# Minibinder substitutions against N-acetylmuramidase

The target is N-acetylmuramidase from Brachyspira.

Target sequence: MADFNRAYYLLEKWEGGYANIKEDAGGETYKGITRKNYPNMSFWKKIDRLKKENVDAAYINRILSNNLSIEIEIKDFYKKNYWDKVEGDNIQNQAFAENLFLLAVNAGIKRAVKVAQTSCGFFGKDIDGKIGPKTKMMFEKAGENEVKLFNEIEINFYKSLAEKKPSNKIFLKGWLKRANAV

Starting binder sequence: MTPEERDRHRREGLEAIQRARDAGDPAGMVRAFKEALEKEPEPEIRELFEGLTDAQILRYVRRAFEKVESR

This is the structural model for those sequences.
């Protein structure tokens, strides 16, 4: 069965810490979590307190990364909002589960499930982005062939996104590196 | 497109792919799939395959055909 701890380690490796906050009041983010979308995370109060001391992002990152309860909160956030939503614990192939989880974080759960369904041979209306009984069975049994198709479709999706909106080209290298890491 | 038309296009597409597979014609399988894809009404589904090479499409088609054969 797939292991969330391994998948989370891959995500943590690619997500930045506290960045862009001192220079951009509108883009406050910690560990890939935006304040705009998730204002109730406990670490925002700590960040606000630290910002009053005129410290830089590196110091804020050091303080937050040394706080075990904040690190547990972030890990639980990703498990609850992404891994569990794609039912990662039920997937036998670790690489398939990691691909699905990481794409869900980067592109949304519905899009990630559609890519996974396609890699399992679904077509047309069956590619609905919902984990029903048939999808659950196919995801649980997914093997190396499905992983290969997933990577191919995912890589093509990232390239297409960068071509359709050239401003996304600066993100393409990071997206491809994440897609290839599994 | 009506649900009946969509079901008919799906069956015709699968039959065309099966004929190409039975004839040992991988290029024909890819062509039959591309023709079926053009009739797919949902653009988001068509976009999943946009830009894939013929080899990648063939790999998908073979996986999808195996799924159809599953009981």

All structures and outcomes described here come from computation, not from experiment.

## Arginine 59 to histidine

Arg59, in the binder's fourth helix, forms a salt bridge with target Glu152 and rests against the like-charged Lys148. The histidine variant looks, in prediction, like a worse binder than the starting design and is set aside. It has no reliable modelled placement; the shorter, mostly neutral histidine probably cannot maintain the salt bridge.

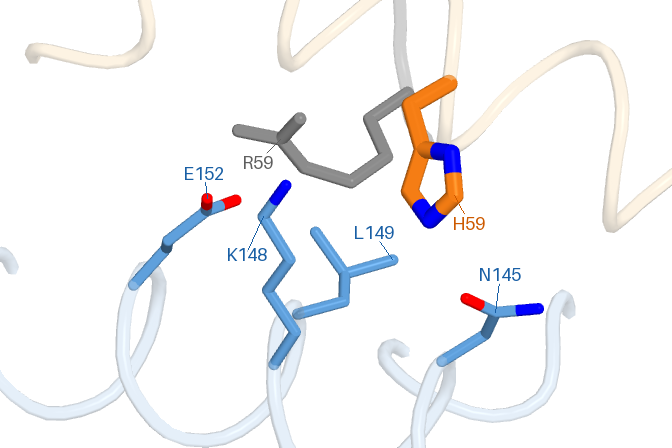
Arginine 59 (gray) to histidine (orange), with target Asn145, Lys148, Leu149 and Glu152 in blue. In every panel, a dashed line is a polar contact in that particular model; the text counts only contacts that most of the models share.

## Phenylalanine 49 to tyrosine

Phe49, in the binder's third helix, lies against target Thr118 and Phe123. Introducing tyrosine brings a large decline in predicted binding, so phenylalanine stays. The new contacts are uncertain, but the added hydroxyl may be poorly accommodated in a close, largely nonpolar fit.

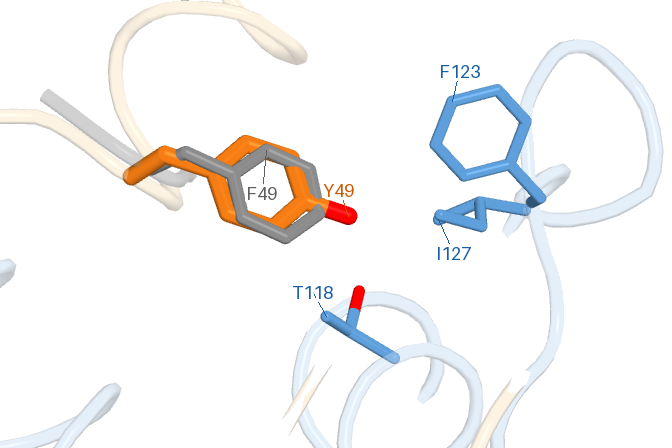
Phenylalanine 49 to tyrosine, with target Thr118, Phe123 and Ile127.

## Leucine 52 to valine and alanine 64 to threonine

Leu52, in a binder loop, touches target Asn156, while Ala64 in the fourth helix meets target Gly121. Together, valine and threonine push predicted binding sharply downward, and neither is kept. The complex cannot be modelled with confidence. Lost reach at 52 or added polarity at 64 could be responsible.

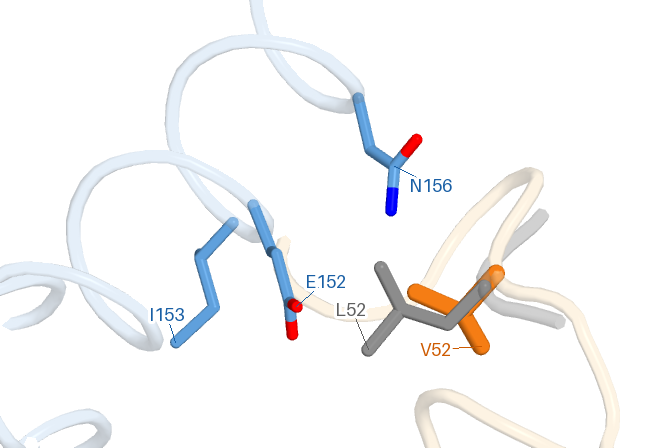
Leucine 52 to valine, with target Glu152, Ile153 and Asn156.

## Glutamate 44 to glycine and glutamate 50 to tryptophan

Glu44, in the binder's third helix, forms salt bridges with target Arg111 and Lys114; Glu50, in the following loop, makes a backbone hydrogen bond to target Asn156. The computed verdict on this candidate is neutral, and the starting design stands.

Gly44 has no lasting contact, while Trp50 spreads over target Asn156, Lys159, Ser160 and Glu163. Elsewhere, binder Leu52 and Phe65 gain contacts as Arg10 and Lys67 lose some. Gains and losses may cancel.

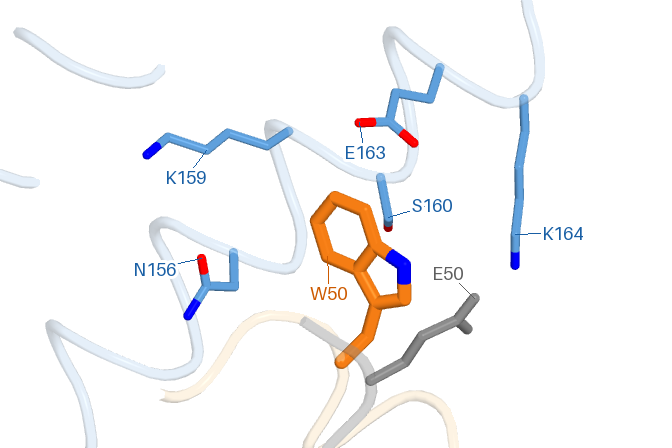
Glutamate 50 to tryptophan, with target Asn156, Lys159, Ser160 and Glu163.

## Glutamate 44 to aspartate and arginine 63 to alanine

Binder Glu44 pairs with target Arg111 and Lys114, and Arg63 in the fourth helix pairs with target Glu146. The variant is predicted to bind neither better nor worse than the best design so far and is not adopted.

Asp44 keeps the bridge to Lys114, and Ala63 only grazes target Gly121 and Leu149. The lost bridges may matter little, or new contacts, such as binder Arg10 against target Phe123, may compensate.

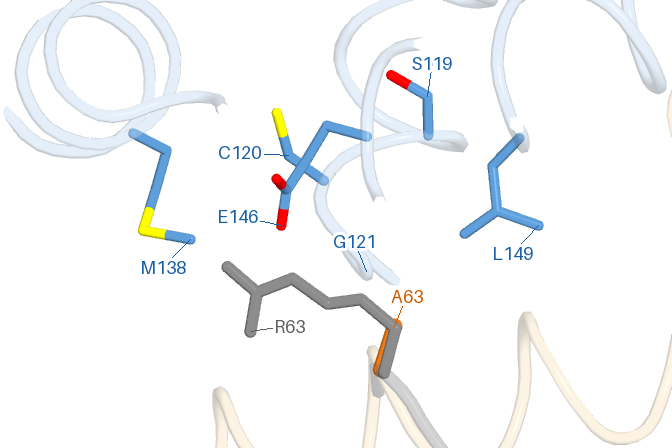
Arginine 63 to alanine, with target Gly121, Glu146 and Leu149.

## Glutamate 47 to arginine

Glu47, in the binder's third helix, just brushes target Lys164. With arginine comes a decline in predicted binding, and glutamate is retained. No dependable structure emerges, so the cause is unclear, although a positive charge beside lysine may contribute.

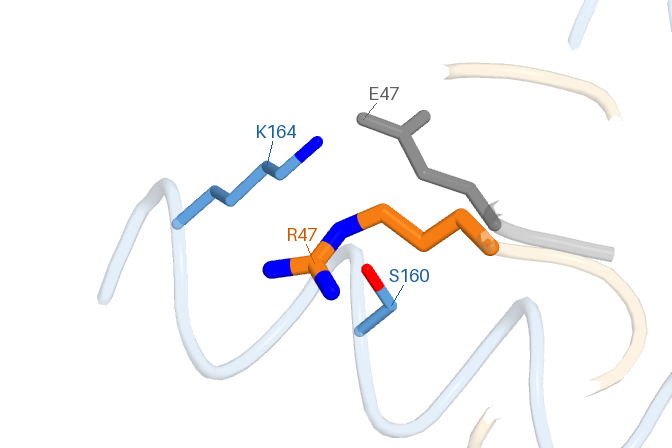
Glutamate 47 to arginine, with target Ser160 and Lys164.

## Tyrosine 60 to serine and lysine 67 to methionine

Both residues belong to the binder's fourth helix. Tyr60 sits against target Thr118 and Gly121 and hydrogen-bonds to the Phe122 backbone; Lys67 lies along target Gly121 and Phe122, near the like-charged Lys134. The substitutions drive expected binding far down and are dropped.

The binder's placement becomes uncertain. Serine lacks the ring and reach of tyrosine, a plausible cost, but its effect cannot be separated from that of methionine.

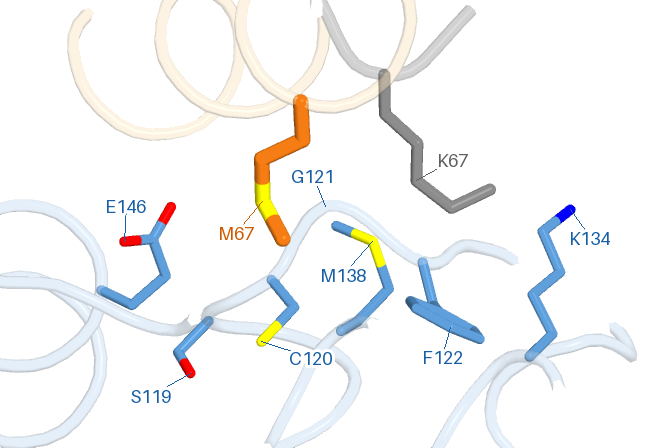
Lysine 67 to methionine, overlaid on the earlier design's pose, with target Gly121, Phe122 and Lys134.

## Tyrosine 60 to phenylalanine and lysine 67 to isoleucine

This candidate alters the same binder pair beside target Gly121 and Phe122, keeping a ring at 60. The prediction is strongly unfavorable, and both original residues remain.

No trustworthy arrangement is found. Like serine, phenylalanine cannot put a hydroxyl where tyrosine does, which suggests that the hydrogen bond matters. Isoleucine could also account for the decline.

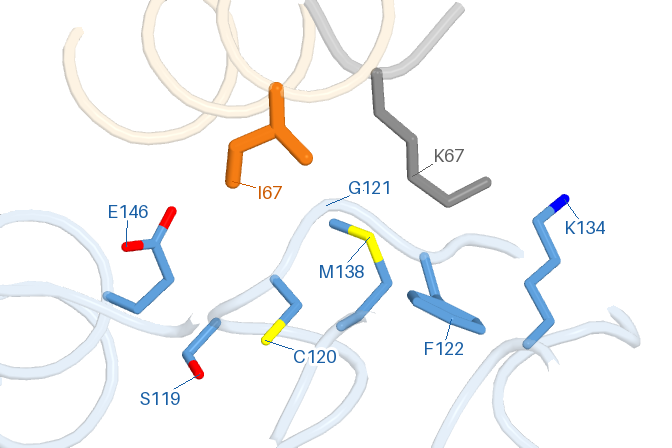
Lysine 67 to isoleucine, overlaid on the earlier design's pose, with target Gly121, Phe122 and Lys134.

## Phenylalanine 49 to alanine

Alanine removes the binder ring that meets target Thr118 and Phe123. The variant looks like a far worse binder in prediction and is discarded. Its contacts cannot be assigned, but a methyl group would probably leave a gap where the ring sits.

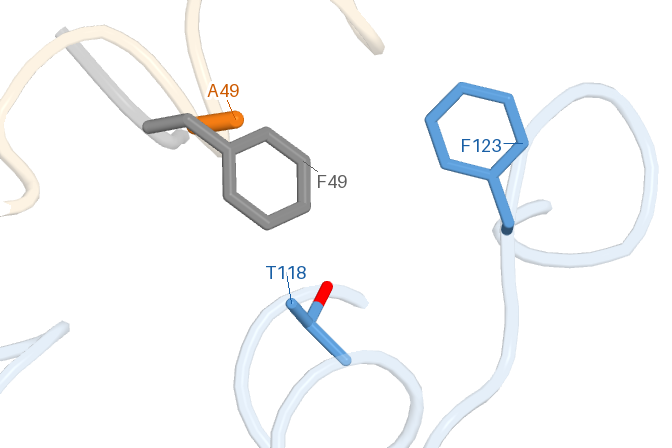
Phenylalanine 49 to alanine, overlaid on the earlier design's pose, with target Thr118 and Phe123.

## Leucine 52 to glutamine and alanine 64 to leucine

Binder Leu52 and Ala64 touch target Asn156 and Gly121, respectively. Introducing glutamine and leucine gives a steep fall in predicted binding, leaving the starting design in place.

The modelled complex is unreliable. Glutamine may be too polar for 52, or leucine too large for 64. Both candidates that replace Leu52 fare badly, but both also alter Ala64.

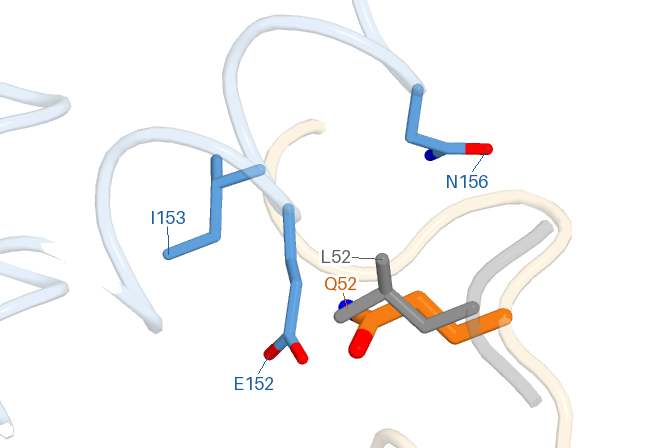
Leucine 52 to glutamine, overlaid on the earlier design's pose, with target Glu152, Ile153 and Asn156.

## Arginine 10 to glutamine

Arg10, in the binder's first helix, forms a salt bridge with Asp126 in a target loop. Glutamine pushes predicted binding strongly upward, and this candidate becomes the best design so far.

Gln10 nestles against target Phe123 and Lys125 and hydrogen-bonds to their backbone. Binder Leu14 and Ile17 also close on Phe123, while binder Ile45 and Leu48 lose touch with target Gly124 and Ile127, respectively. An amide can both donate and accept hydrogen bonds, which suits exposed backbone, and the shorter side chain probably lets the helix settle against the loop. That fit appears to outweigh the salt bridge.

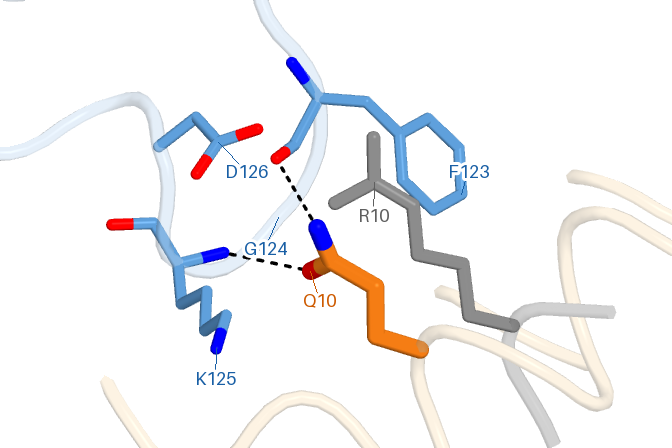
Arginine 10 to glutamine, with target Phe123, Gly124, Lys125 and Asp126.

## Glutamate 50 to isoleucine

In the binder now carrying Gln10, Glu50 still makes its backbone hydrogen bond to target Asn156. The computed effect of isoleucine is negligible, and it is not carried forward. The bond persists, presumably because it depends little on the side chain.

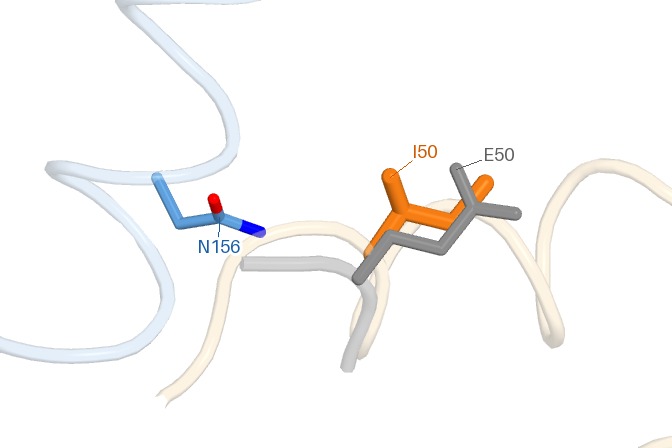
Glutamate 50 to isoleucine, with target Asn156.

## Aspartate 7 to methionine and phenylalanine 49 to tryptophan

Asp7, in the binder's first helix, forms a salt bridge with target Lys125, and binder Phe49 contacts target Thr118. This variant is predicted to bind far worse than the best design so far and is rejected.

Met7 touches Lys125 without pairing with its charge, and Trp49 still meets Thr118. Binder Leu48 loses target Val115, while binder Lys67 gains a bridge to target Glu146. The missing charge or the bulkier ring could explain the decline; the latter would fit the poor showing of other replacements at 49.

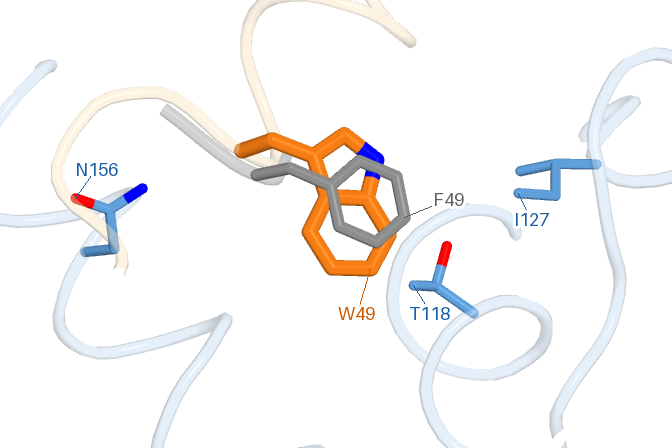
Phenylalanine 49 to tryptophan, with target Thr118, Ile127 and Asn156.

## Alanine 64 to valine and lysine 67 to tyrosine

Binder Ala64 meets target Gly121, and binder Lys67 lies against target Gly121, Phe122 and Met138, close to Lys134. Introducing valine and tyrosine improves predicted binding, and both join Gln10 in the best design so far.

Val64 reaches target Phe123 as well as Gly121. Tyr67 covers target Gly121, Phe122, Asp126 and Lys134 and hydrogen-bonds to Asp126. Fuller coverage of the loop and relief of charge repulsion are likely reasons, although neither substitution is tested alone.

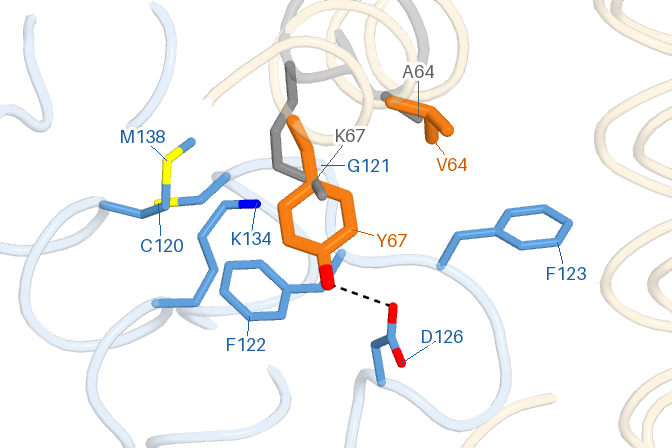
Alanine 64 to valine and lysine 67 to tyrosine, with target Gly121, Phe122, Phe123, Asp126 and Lys134.

## Glutamate 47 to aspartate

Binder Glu47 now forms a salt bridge with target Lys164. Aspartate leaves expected binding essentially where it is, so glutamate stays. The shorter side chain still makes the bridge, which probably explains the tolerance.

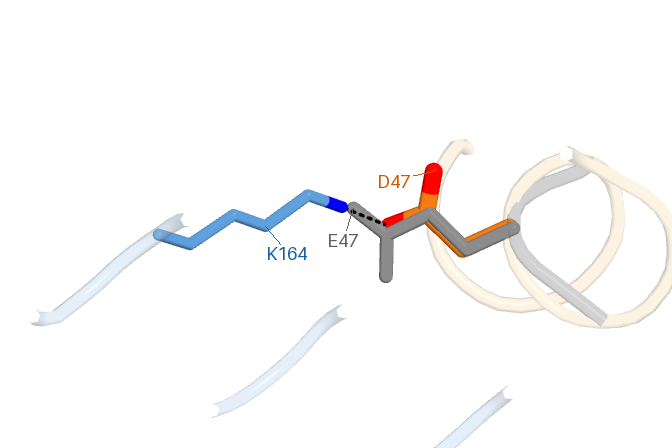
Glutamate 47 to aspartate, with target Lys164.

## Glutamate 47 to lysine and valine 61 to leucine

Binder Glu47 pairs with target Lys164, whereas Val61 in the fourth helix has no persistent target contact. The predicted verdict is no real change, and neither substitution is kept.

Lys47 places like charges together, Leu61 stays out of steady contact, and binder Leu48 regains target Ile127. Unless leucine compensates, the bridge seems dispensable, so charge alone does not readily explain the earlier arginine result.

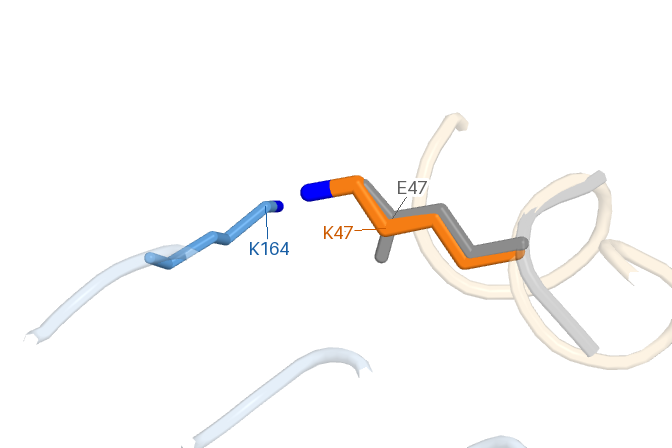
Glutamate 47 to lysine, with target Lys164.

## The resulting design and what the target favors

The best design overall carries arginine 10 to glutamine, alanine 64 to valine and lysine 67 to tyrosine. It is predicted to bind far better than the starting design, with a confidently modelled interface.

Final binder sequence: MTPEERDRHQREGLEAIQRARDAGDPAGMVRAFKEALEKEPEPEIRELFEGLTDAQILRYVRRVFEYVESR

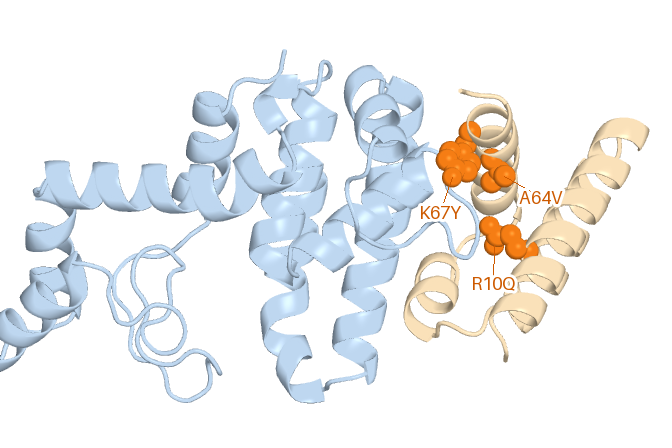
The final complex, with the target pale blue, the binder pale orange and the side chains that differ from the start as orange spheres.

The predictions favor a binder that closely surrounds the target loop from Gly121 to Ile127. On the binder, this means an amide at 10 and tyrosine at 60 to bond with the loop's backbone, and nonpolar Leu14, Ile17 and Phe33 around target Phe123. Compact, nonpolar valine at 64 and aromatic, hydrogen-bonding tyrosine at 67 are favored as a pair. Phenylalanine is preferred at 49, against target Thr118, and arginine at 59, opposite target Glu152.

The predictions argue against shrinking Phe49 or adding a hydroxyl to it, and against histidine at 59 or arginine at 47. Tryptophan at 49 and replacements of binder Asp7, Leu52 or Tyr60 also look risky, though that evidence comes only from paired substitutions. Binder positions 44, 50 and 63 appear more permissive, and 47 tolerates some change, but no candidate altering them improves predicted binding.